Designing a minibinder against a kiwi sorting nexin-like protein

A phenylalanine lies among the leucines and charged side chains of a helical site on the target, a sorting nexin/Vps5-like C-terminal domain-containing protein from Apteryx. The starting binder has 74 residues and three helices. All structures and binding effects here are computed, not measured, and may be mistaken.

Target sequence, possibly one domain of the protein: MFPSCRFFLKVSELFDKTRKIEARVSADEDLKLSDLLKYYLRESQAAKDLLYRRSRSLVDYENANKALDKARAKNKDVLQAETTQQICCQKFEKISESAKQELIDFKTRRVAAFRKNLVELAELELKHAKVIVILFGL

Starting binder, the first lead: GIKREVEELFRQVQSKADELESRGESDEAEVLIELKQKLTRIADENRDNPVILQAIKRILTLALKQQELLSQLN

Here is the predicted structure of the unmutated complex.
């Protein structure tokens, strides 16, 4: 066995260890970004679905208002139309208050997830850099 | 070199934070400003260490990319 061969094997092992660390860090970063994007897409869809439900309840309320106007003009079935209009009004108001609070909560969670992901990414990159410094004696 | 690249990225992070503040997105801007402040301290402590400066460059680049993607999802 030759001394230059043993030295080459040591250097090769060092570079291989470095490459494995870098590959693991890069894979972890990709998974973190992918998980964050999937989370945001689900949250955005939930927010859109909530606003859609509110929009539907507004249409129901508007139709109930029109039905009440017609009932009053004909002086027929007014109490039933008033009851329906009040139910639709209360449903719309409840959904609207819930939607307002849930949208605030979505925004708060979005910022918290952004902060958490960014902190974890920064820690991973700095940890990797410190390992490289140690391996190369910097 | 890498020092200039890092300084440019700090400027870009500040500009994005200012843009977010002008749109009323103060909480997101605060996240970017906190990151900038912490990494500026680390960059100053390691100004002659290109491995650390390269890590800072990568962190700032990824932060700007993530913020841009979040803006597109809204």
């Amino acid at each position: 066995m030759f001394p230059s061969c043993r030295f080459f094997l040591k250097v090769s092992e060092l570079f291989d260890k470095t490459r494995k660390i870098e590959a693991r860090v890069s894979a972890d970063e990709d998974l973190k970004l992918s998980d964050l994007l999937k989370y945001y897409l689900r949250e955005s869809q939930a927010a859109k679905d909530l606003l859609y439900r509110r929009s539907r309840s507004l249409v129901d309320y508007e139709n109930a208002n029109k039905a009440l106007d017609k009932a009053r003009a004909k002086n027929k079935d007014v109490l039933q139309a008033e009851t329906t209009q009040q139910i639709c009004c209360q449903k719309f108001e409840k959904i609207s208050e819930s939607a307002k609070q849930e949208l605030i909560d979505f925004k708060t969670r979005r910022v918290a997830a952004f902060r958490k992901n960014l902190v974890e990414l920064a820690e991973l990159e700095l940890k990797h850099a410190k390992v490289i410094v140690i391996l190369f004696g910097l | 070199g890498i020092k200039r690249e890092v300084e440019e990225l700090f400027r870009q992070v500040q500009s994005k934070a200012d843009e977010l503040e002008s749109r009323g997105e103060s909480d997101e801007a605060e996240v970017l400003i906190e990151l900038k402040q912490k990494l500026t301290r680390i960059a100053d402590e390691n100004r002659d260490n290109p491995v650390i400066l390269q890590a800072i460059k990568r962190i700032l680049t990824l932060a700007l990319k993530q913020q841009e993607l979040l803006s597109q999802l809204n």

Each variant is made from the current lead and compared with it. Replacements are always in the binder.

Variant 1. Problem: L35, in helix 2, rests against target L118. What does L35F do? Solution: Computed binding goes up, and this becomes the current lead. F35 keeps target L118 and reaches A122, although binder A63 loosens against L118. The larger ring probably covers more of this nonpolar patch.

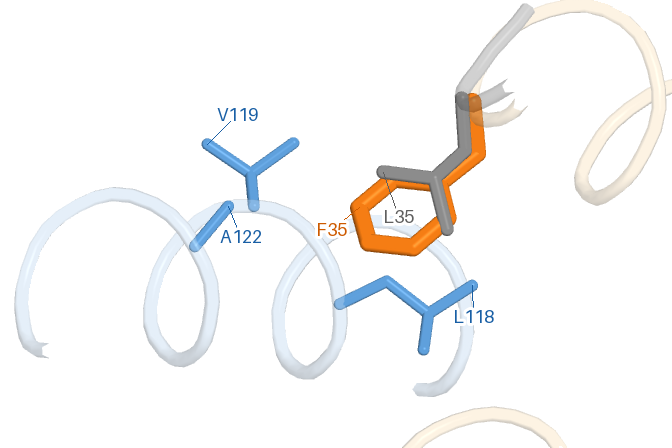
L35F beside target L118, V119 and A122, with the old side chain gray, the new one orange and target residues blue. In every panel, a dashed line is a polar contact in that particular model; the text counts only contacts that most of the models share.

Variant 2. Problem: A63, in helix 3, only grazes target L118 and L121. How does A63E fare? Solution: Predicted affinity decreases sharply. E63 presses on target F114 and L118, while binder L70 loses target L36 and F114. Burying a carboxylate among nonpolar groups is probably costly.

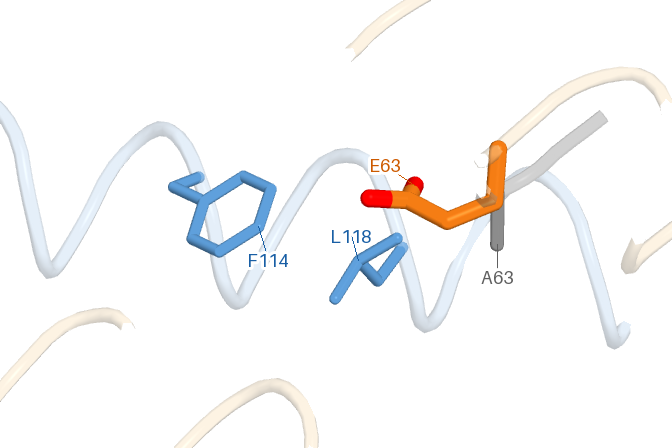
A63E with target F114 and L118.

Variant 3. Problem: E28 forms a salt bridge with target R110, A55 skims target E125, L126 and A129, Q66 touches target L33, and L70 meets target L36, Y40 and F114. What follows from E28R+A55Y+Q66Y+L70K? Solution: Predicted binding is greatly reduced, and no reliable complex emerges. Charge reversal near target R110 and a lysine on a nonpolar patch are plausible causes, but neither is isolated.

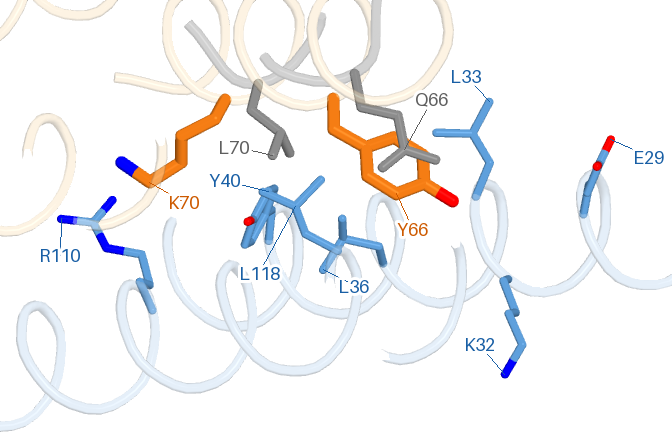
Q66Y+L70K near target L33, L36, Y40 and R110.

Variant 4. Problem: I59, in helix 3, lies on target A122, E125 and L126, and terminal N74 hydrogen-bonds to target R110. What about I59M+N74E? Solution: The pair is computed to be strongly unfavorable. M59 keeps the same partners, and E74 makes a salt bridge with target R110 and a hydrogen bond to Y40. These contacts do not explain the decline.

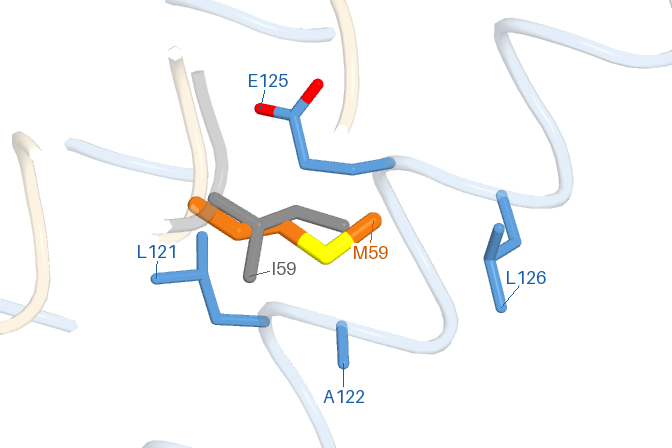
I59M with target L121, A122, E125 and L126.

Variant 5. Problem: D27 touches target V111, E34 pairs with target R115, I59 covers target A122, E125 and L126, and Q66 meets target L33. How does D27N+E34L+I59N+Q66N compare? Solution: Computed binding goes far down, leaving the binder's placement uncertain. Losing a salt bridge and making position 59 polar could both contribute.

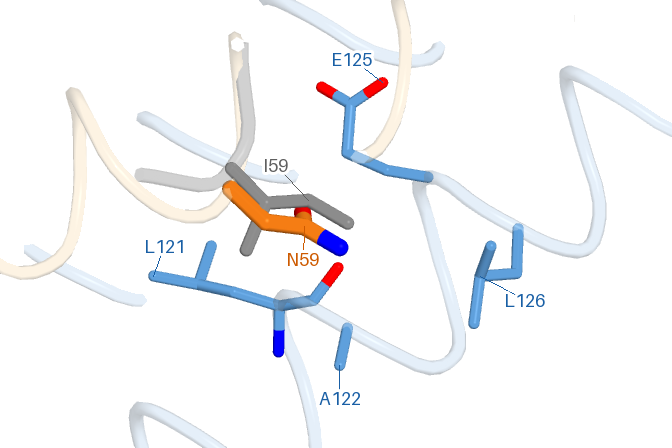
I59N near target A122, E125 and L126.

Variant 6. Problem: Q66, in helix 3, leans on target L33. What is the effect of Q66I? Solution: Predicted binding is essentially unchanged, so Q66 stays. I66 only brushes its target neighbors, including L33, F114 and N117. Extra hydrophobicity seems to offer little without a close fit.

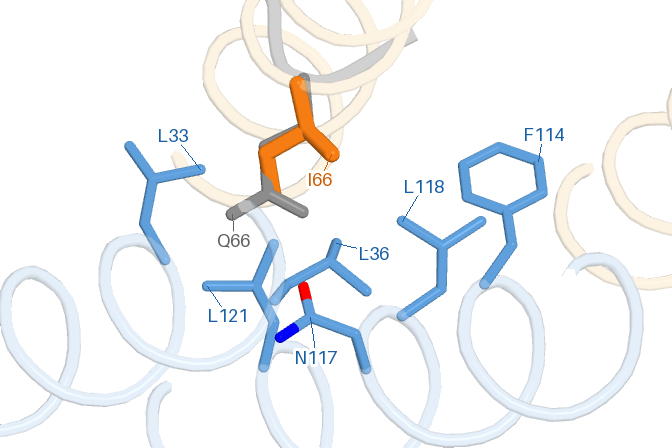
Q66I among target L33, L36, F114, N117, L118 and L121.

Variant 7. Problem: I59 sits against target A122, E125 and L126, and N74 bonds to target R110. What does I59M+N74S bring? Solution: Predicted affinity decreases. M59 retains its partners, but S74 scarcely reaches target R110. Both methionine variants decline, hinting that the more rigid isoleucine fits better, though both also remove N74.

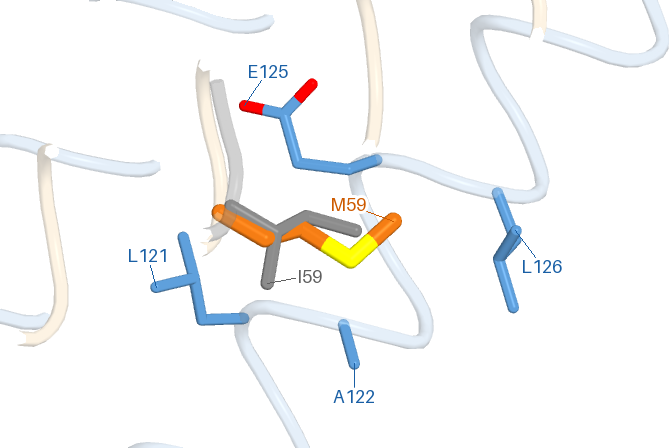
I59M beside target A122, E125 and L126.

Variant 8. Problem: V31, in helix 2, nestles against target F114 and R115, and I59 against target A122, E125 and L126. What happens with V31D+I59V? Solution: Predicted binding is reduced severely, with no dependable binding arrangement. Aspartate probably suits both the helix and the neighboring target ring poorly, and the smaller V59 may add to the loss.

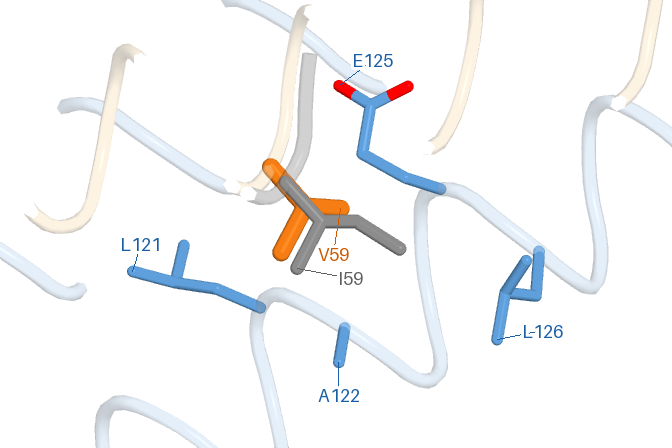
I59V near target L121, A122, E125 and L126.

Variant 9. Problem: V31, L32 and L70 all touch target F114, while A55 lightly meets target E125, L126 and A129. How does V31N+L32M+A55F+L70I do? Solution: The set is computed to be highly unfavorable, and the complex cannot be modelled reliably. A polar residue at 31 or crowding at 55 may be responsible.

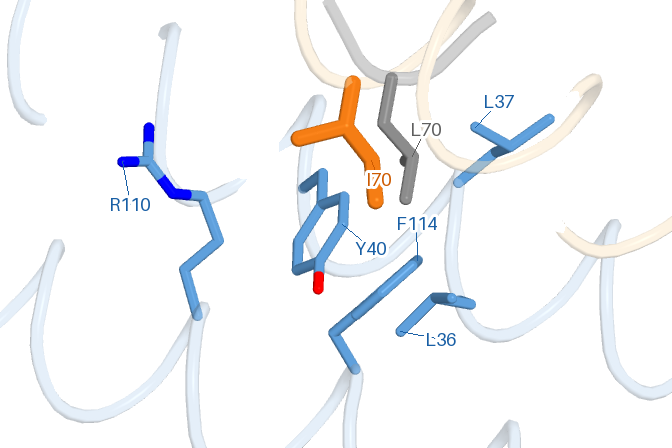
L70I near target L36, L37, Y40 and F114.

Variant 10. Problem: D27 contacts target V111, V51 target A129, I132 and V133, Q67 target F114, and L73 target Y40. What comes of D27Q+V51M+Q67M+L73Y? Solution: Predicted affinity holds about level, and the lead stays. Y73 adds target L37, L41 and a hydrogen bond with S44, while M51 loses target A129. These positions appear tolerant, unless their effects cancel.

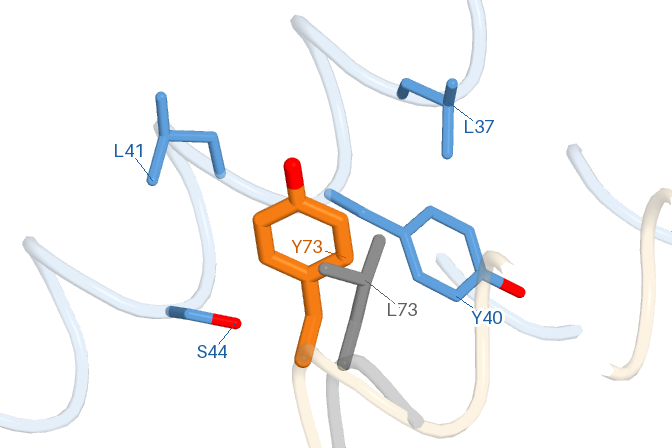
L73Y with target L37, Y40, L41 and S44.

Variant 11. Problem: Q14 and A17 in helix 1 and S26 in a loop have no lasting target contact, whereas L70 touches target L36, Y40 and F114. What does Q14R+A17G+S26P+L70V do? Solution: Predicted binding is improved, and all four replacements carry forward. V70 keeps only target Y40, but binder Q66 gains target L36, F114 and N117. The smaller valine may let helix 3 settle, or proline may stiffen the loop, but the credit cannot be divided.

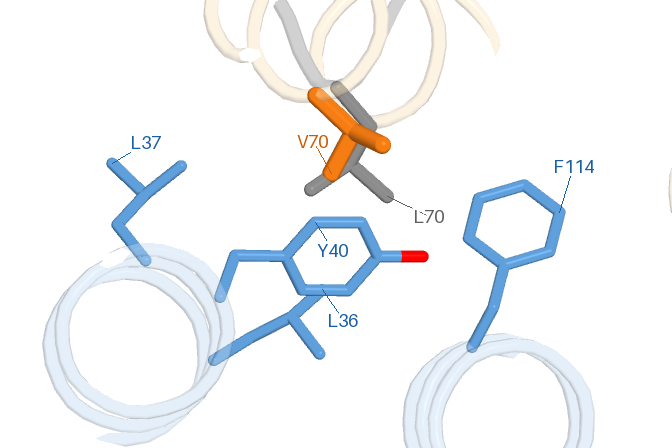
L70V with target L36, L37, Y40 and F114.

Variant 12. Problem: Neither K38 in helix 2 nor L64 in helix 3 steadily touches the target. How does K38F+L64E fare? Solution: Predicted affinity increases, making this the current lead. The new residues also lack steady contacts, yet helix 1 engages: binder E7 pairs with target K130, F10 meets target K127, and V13 meets target V119. The effect is presumably indirect, perhaps through how the binder's helices pack.

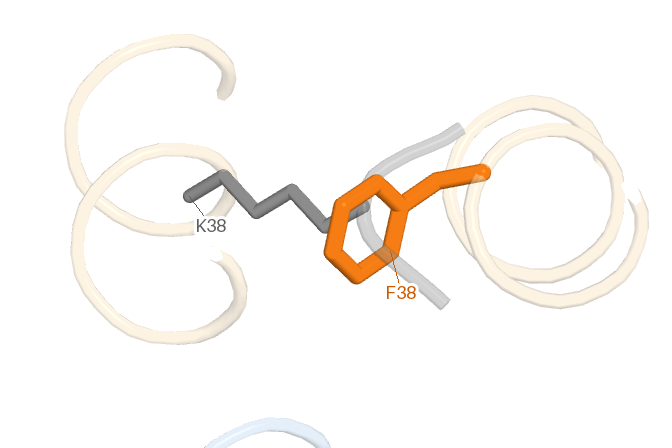
K38F, with no target residue close enough to be drawn.

Variant 13. Problem: Q66 now lies among target L33, L36, F114, N117 and L118, hydrogen-bonding to N117 and the F114 backbone. What about Q66Y? Solution: Computed binding goes down. Y66 adds target L121 and still bonds to N117, but the backbone bond disappears, and binder V13 and Q67 lose contacts. The bulky ring probably shifts the binder.

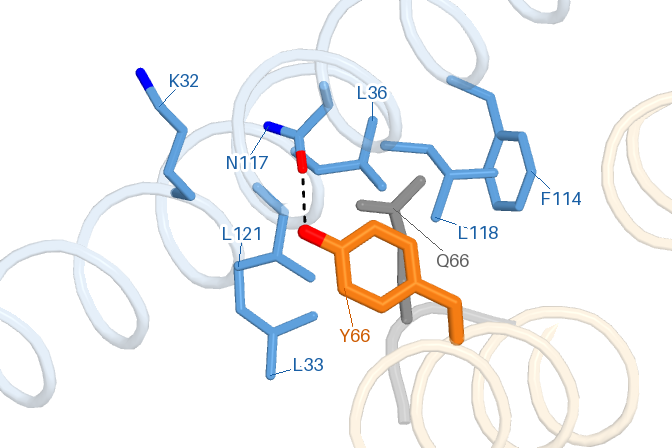
Q66Y among target L33, L36, F114, N117, L118 and L121.

Variant 14. Problem: P26 makes a backbone hydrogen bond to target K107, L32 grazes target F114 and L118, I59 meets target A122 and E125, and L62 meets target E29, L121 and E125. What follows from P26S+L32I+I59P+L62R? Solution: Predicted binding is much reduced. R62 forms salt bridges with target E29 and D30 but gives up L121 and E125. That lost packing, or proline distorting helix 3, may outweigh the new charge pairs.

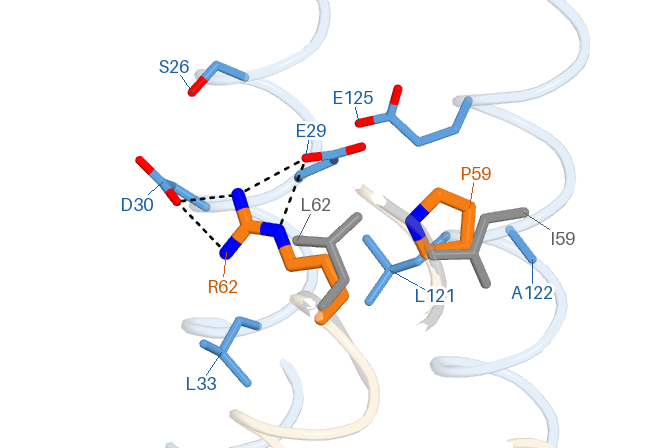
L62R+I59P near target E29, D30, L121, A122 and E125.

Variant 15. Problem: E28 touches target F114, hydrogen-bonds to Y40 and pairs with R110, while V51 skims target A129, V133 and L138. How does E28K+V51W compare? Solution: The combination is computed to be unfavorable. K28 lies on target V111 and F114 without either polar bond, and W51 touches target L138. Charge reversal beside the arginine is a likely cause, though it is not tested alone.

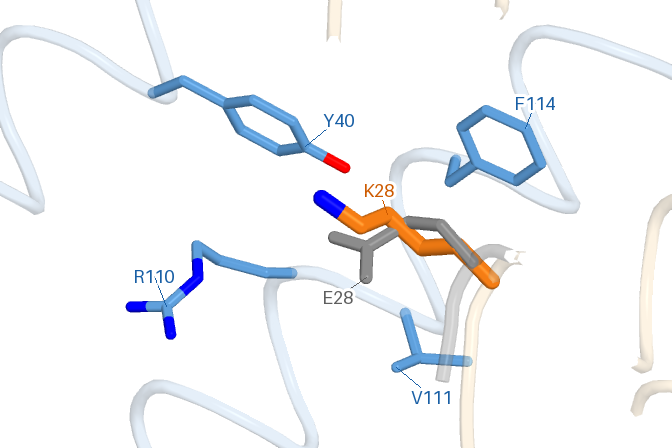
E28K with target Y40, R110, V111 and F114.

Variant 16. Problem: In helix 1, F10 covers target E123, L126 and K127, and G17 just reaches target R115 and V119. What does F10I+G17A bring? Solution: Predicted binding is about the same, and the lead is kept. I10 retains only target L126, A17 settles on target V119, and binder V13 loses contacts. Gains and losses may balance.

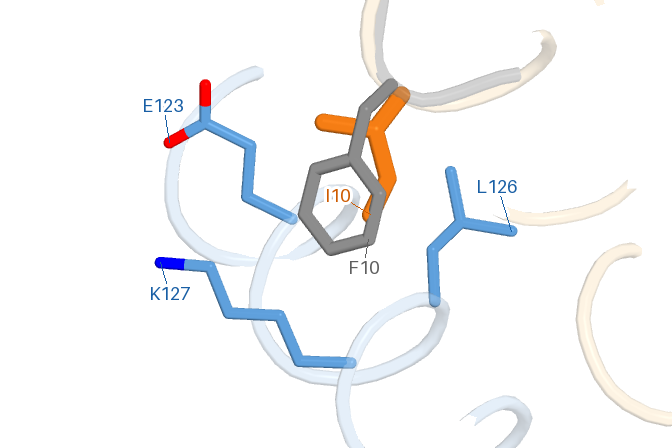
F10I with target E123, L126 and K127.

Variant 17. Problem: F10 touches target E123, L126 and K127, V31 target F114 and R115, and V70 target Y40 and F114, while Q66 bonds to target N117 and F114. What happens with F10L+V31A+Q66E+V70L? Solution: Predicted affinity decreases. L10 keeps its partners and L70 adds target L36 and L37, but A31 loses target R115 and E66 makes neither hydrogen bond. Glutamate lacks the amide's donor group, which may explain part of the drop.

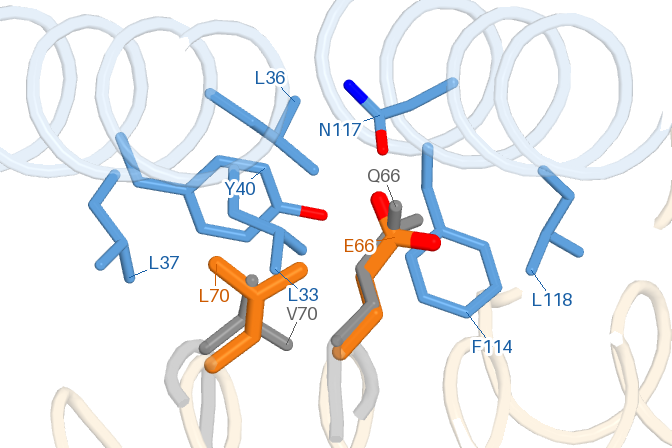
Q66E+V70L near target L33, L36, L37, Y40, F114 and N117.

Variant 18. Problem: E7 pairs with target K130, F10 rests on target E123, L126 and K127, E21 touches target R115, and P26 bonds to target K107. How does E7R+F10D+E21R+P26Q do? Solution: Computed binding barely moves, so none is kept. R7 loses target K130 and Q26 loses its bond, while D10 and R21 approach like charges, target E123 and R115 respectively. D10 takes over the salt bridge to target K130, which may compensate.

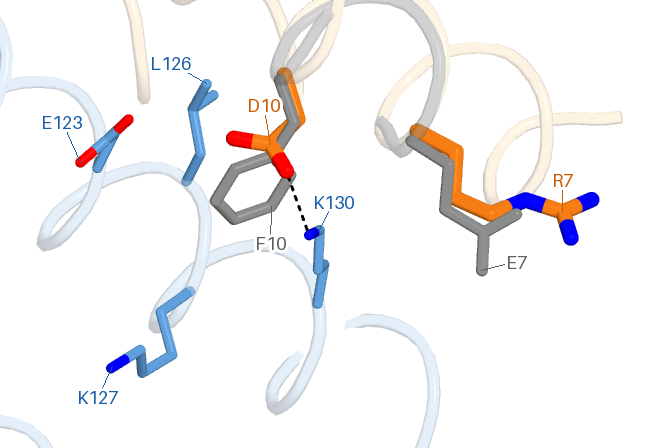
F10D+E7R with target E123, L126, K127 and K130.

The best design is variant 12, which carries Q14R+A17G+S26P+L35F+K38F+L64E+L70V. Its predicted binding is greatly improved over the start, and its interface is modelled with confidence.

Final binder: GIKREVEELFRQVRSKGDELESRGEPDEAEVLIEFKQFLTRIADENRDNPVILQAIKRILTLAEKQQELVSQLN

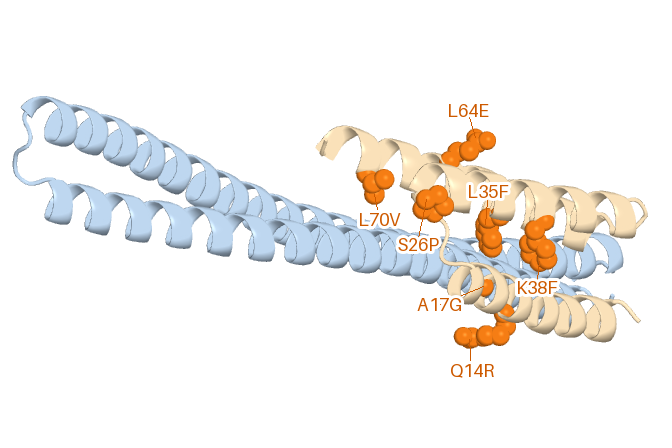
The final complex, with the target pale blue, the binder pale orange and side chains that differ from the start as orange spheres.

What does this target want from a binder? The predictions favor a nonpolar core: phenylalanine at binder position 35 against target L118, V119 and A122, valine at 31 against target F114, and aliphatic residues at 59, 62 and 70. Of these, only F35 is tested alone. They also favor a small residue at 63, glutamate at 28 facing target Y40 and R110, and glutamine at 66, which in the final model bonds to target N117 and the F114 backbone.

Helix 1 extends the interface along target V119 to K130 but appears more tolerant, as does position 73. The pair F38 and E64 helps predicted binding without steady target contact. The predictions argue against glutamate at 63 and tyrosine at 66 and, less directly, against polar residues at 31, positive charge at 28, large rings at 55 and replacing I59. Added salt bridges alone do not ensure higher predicted affinity.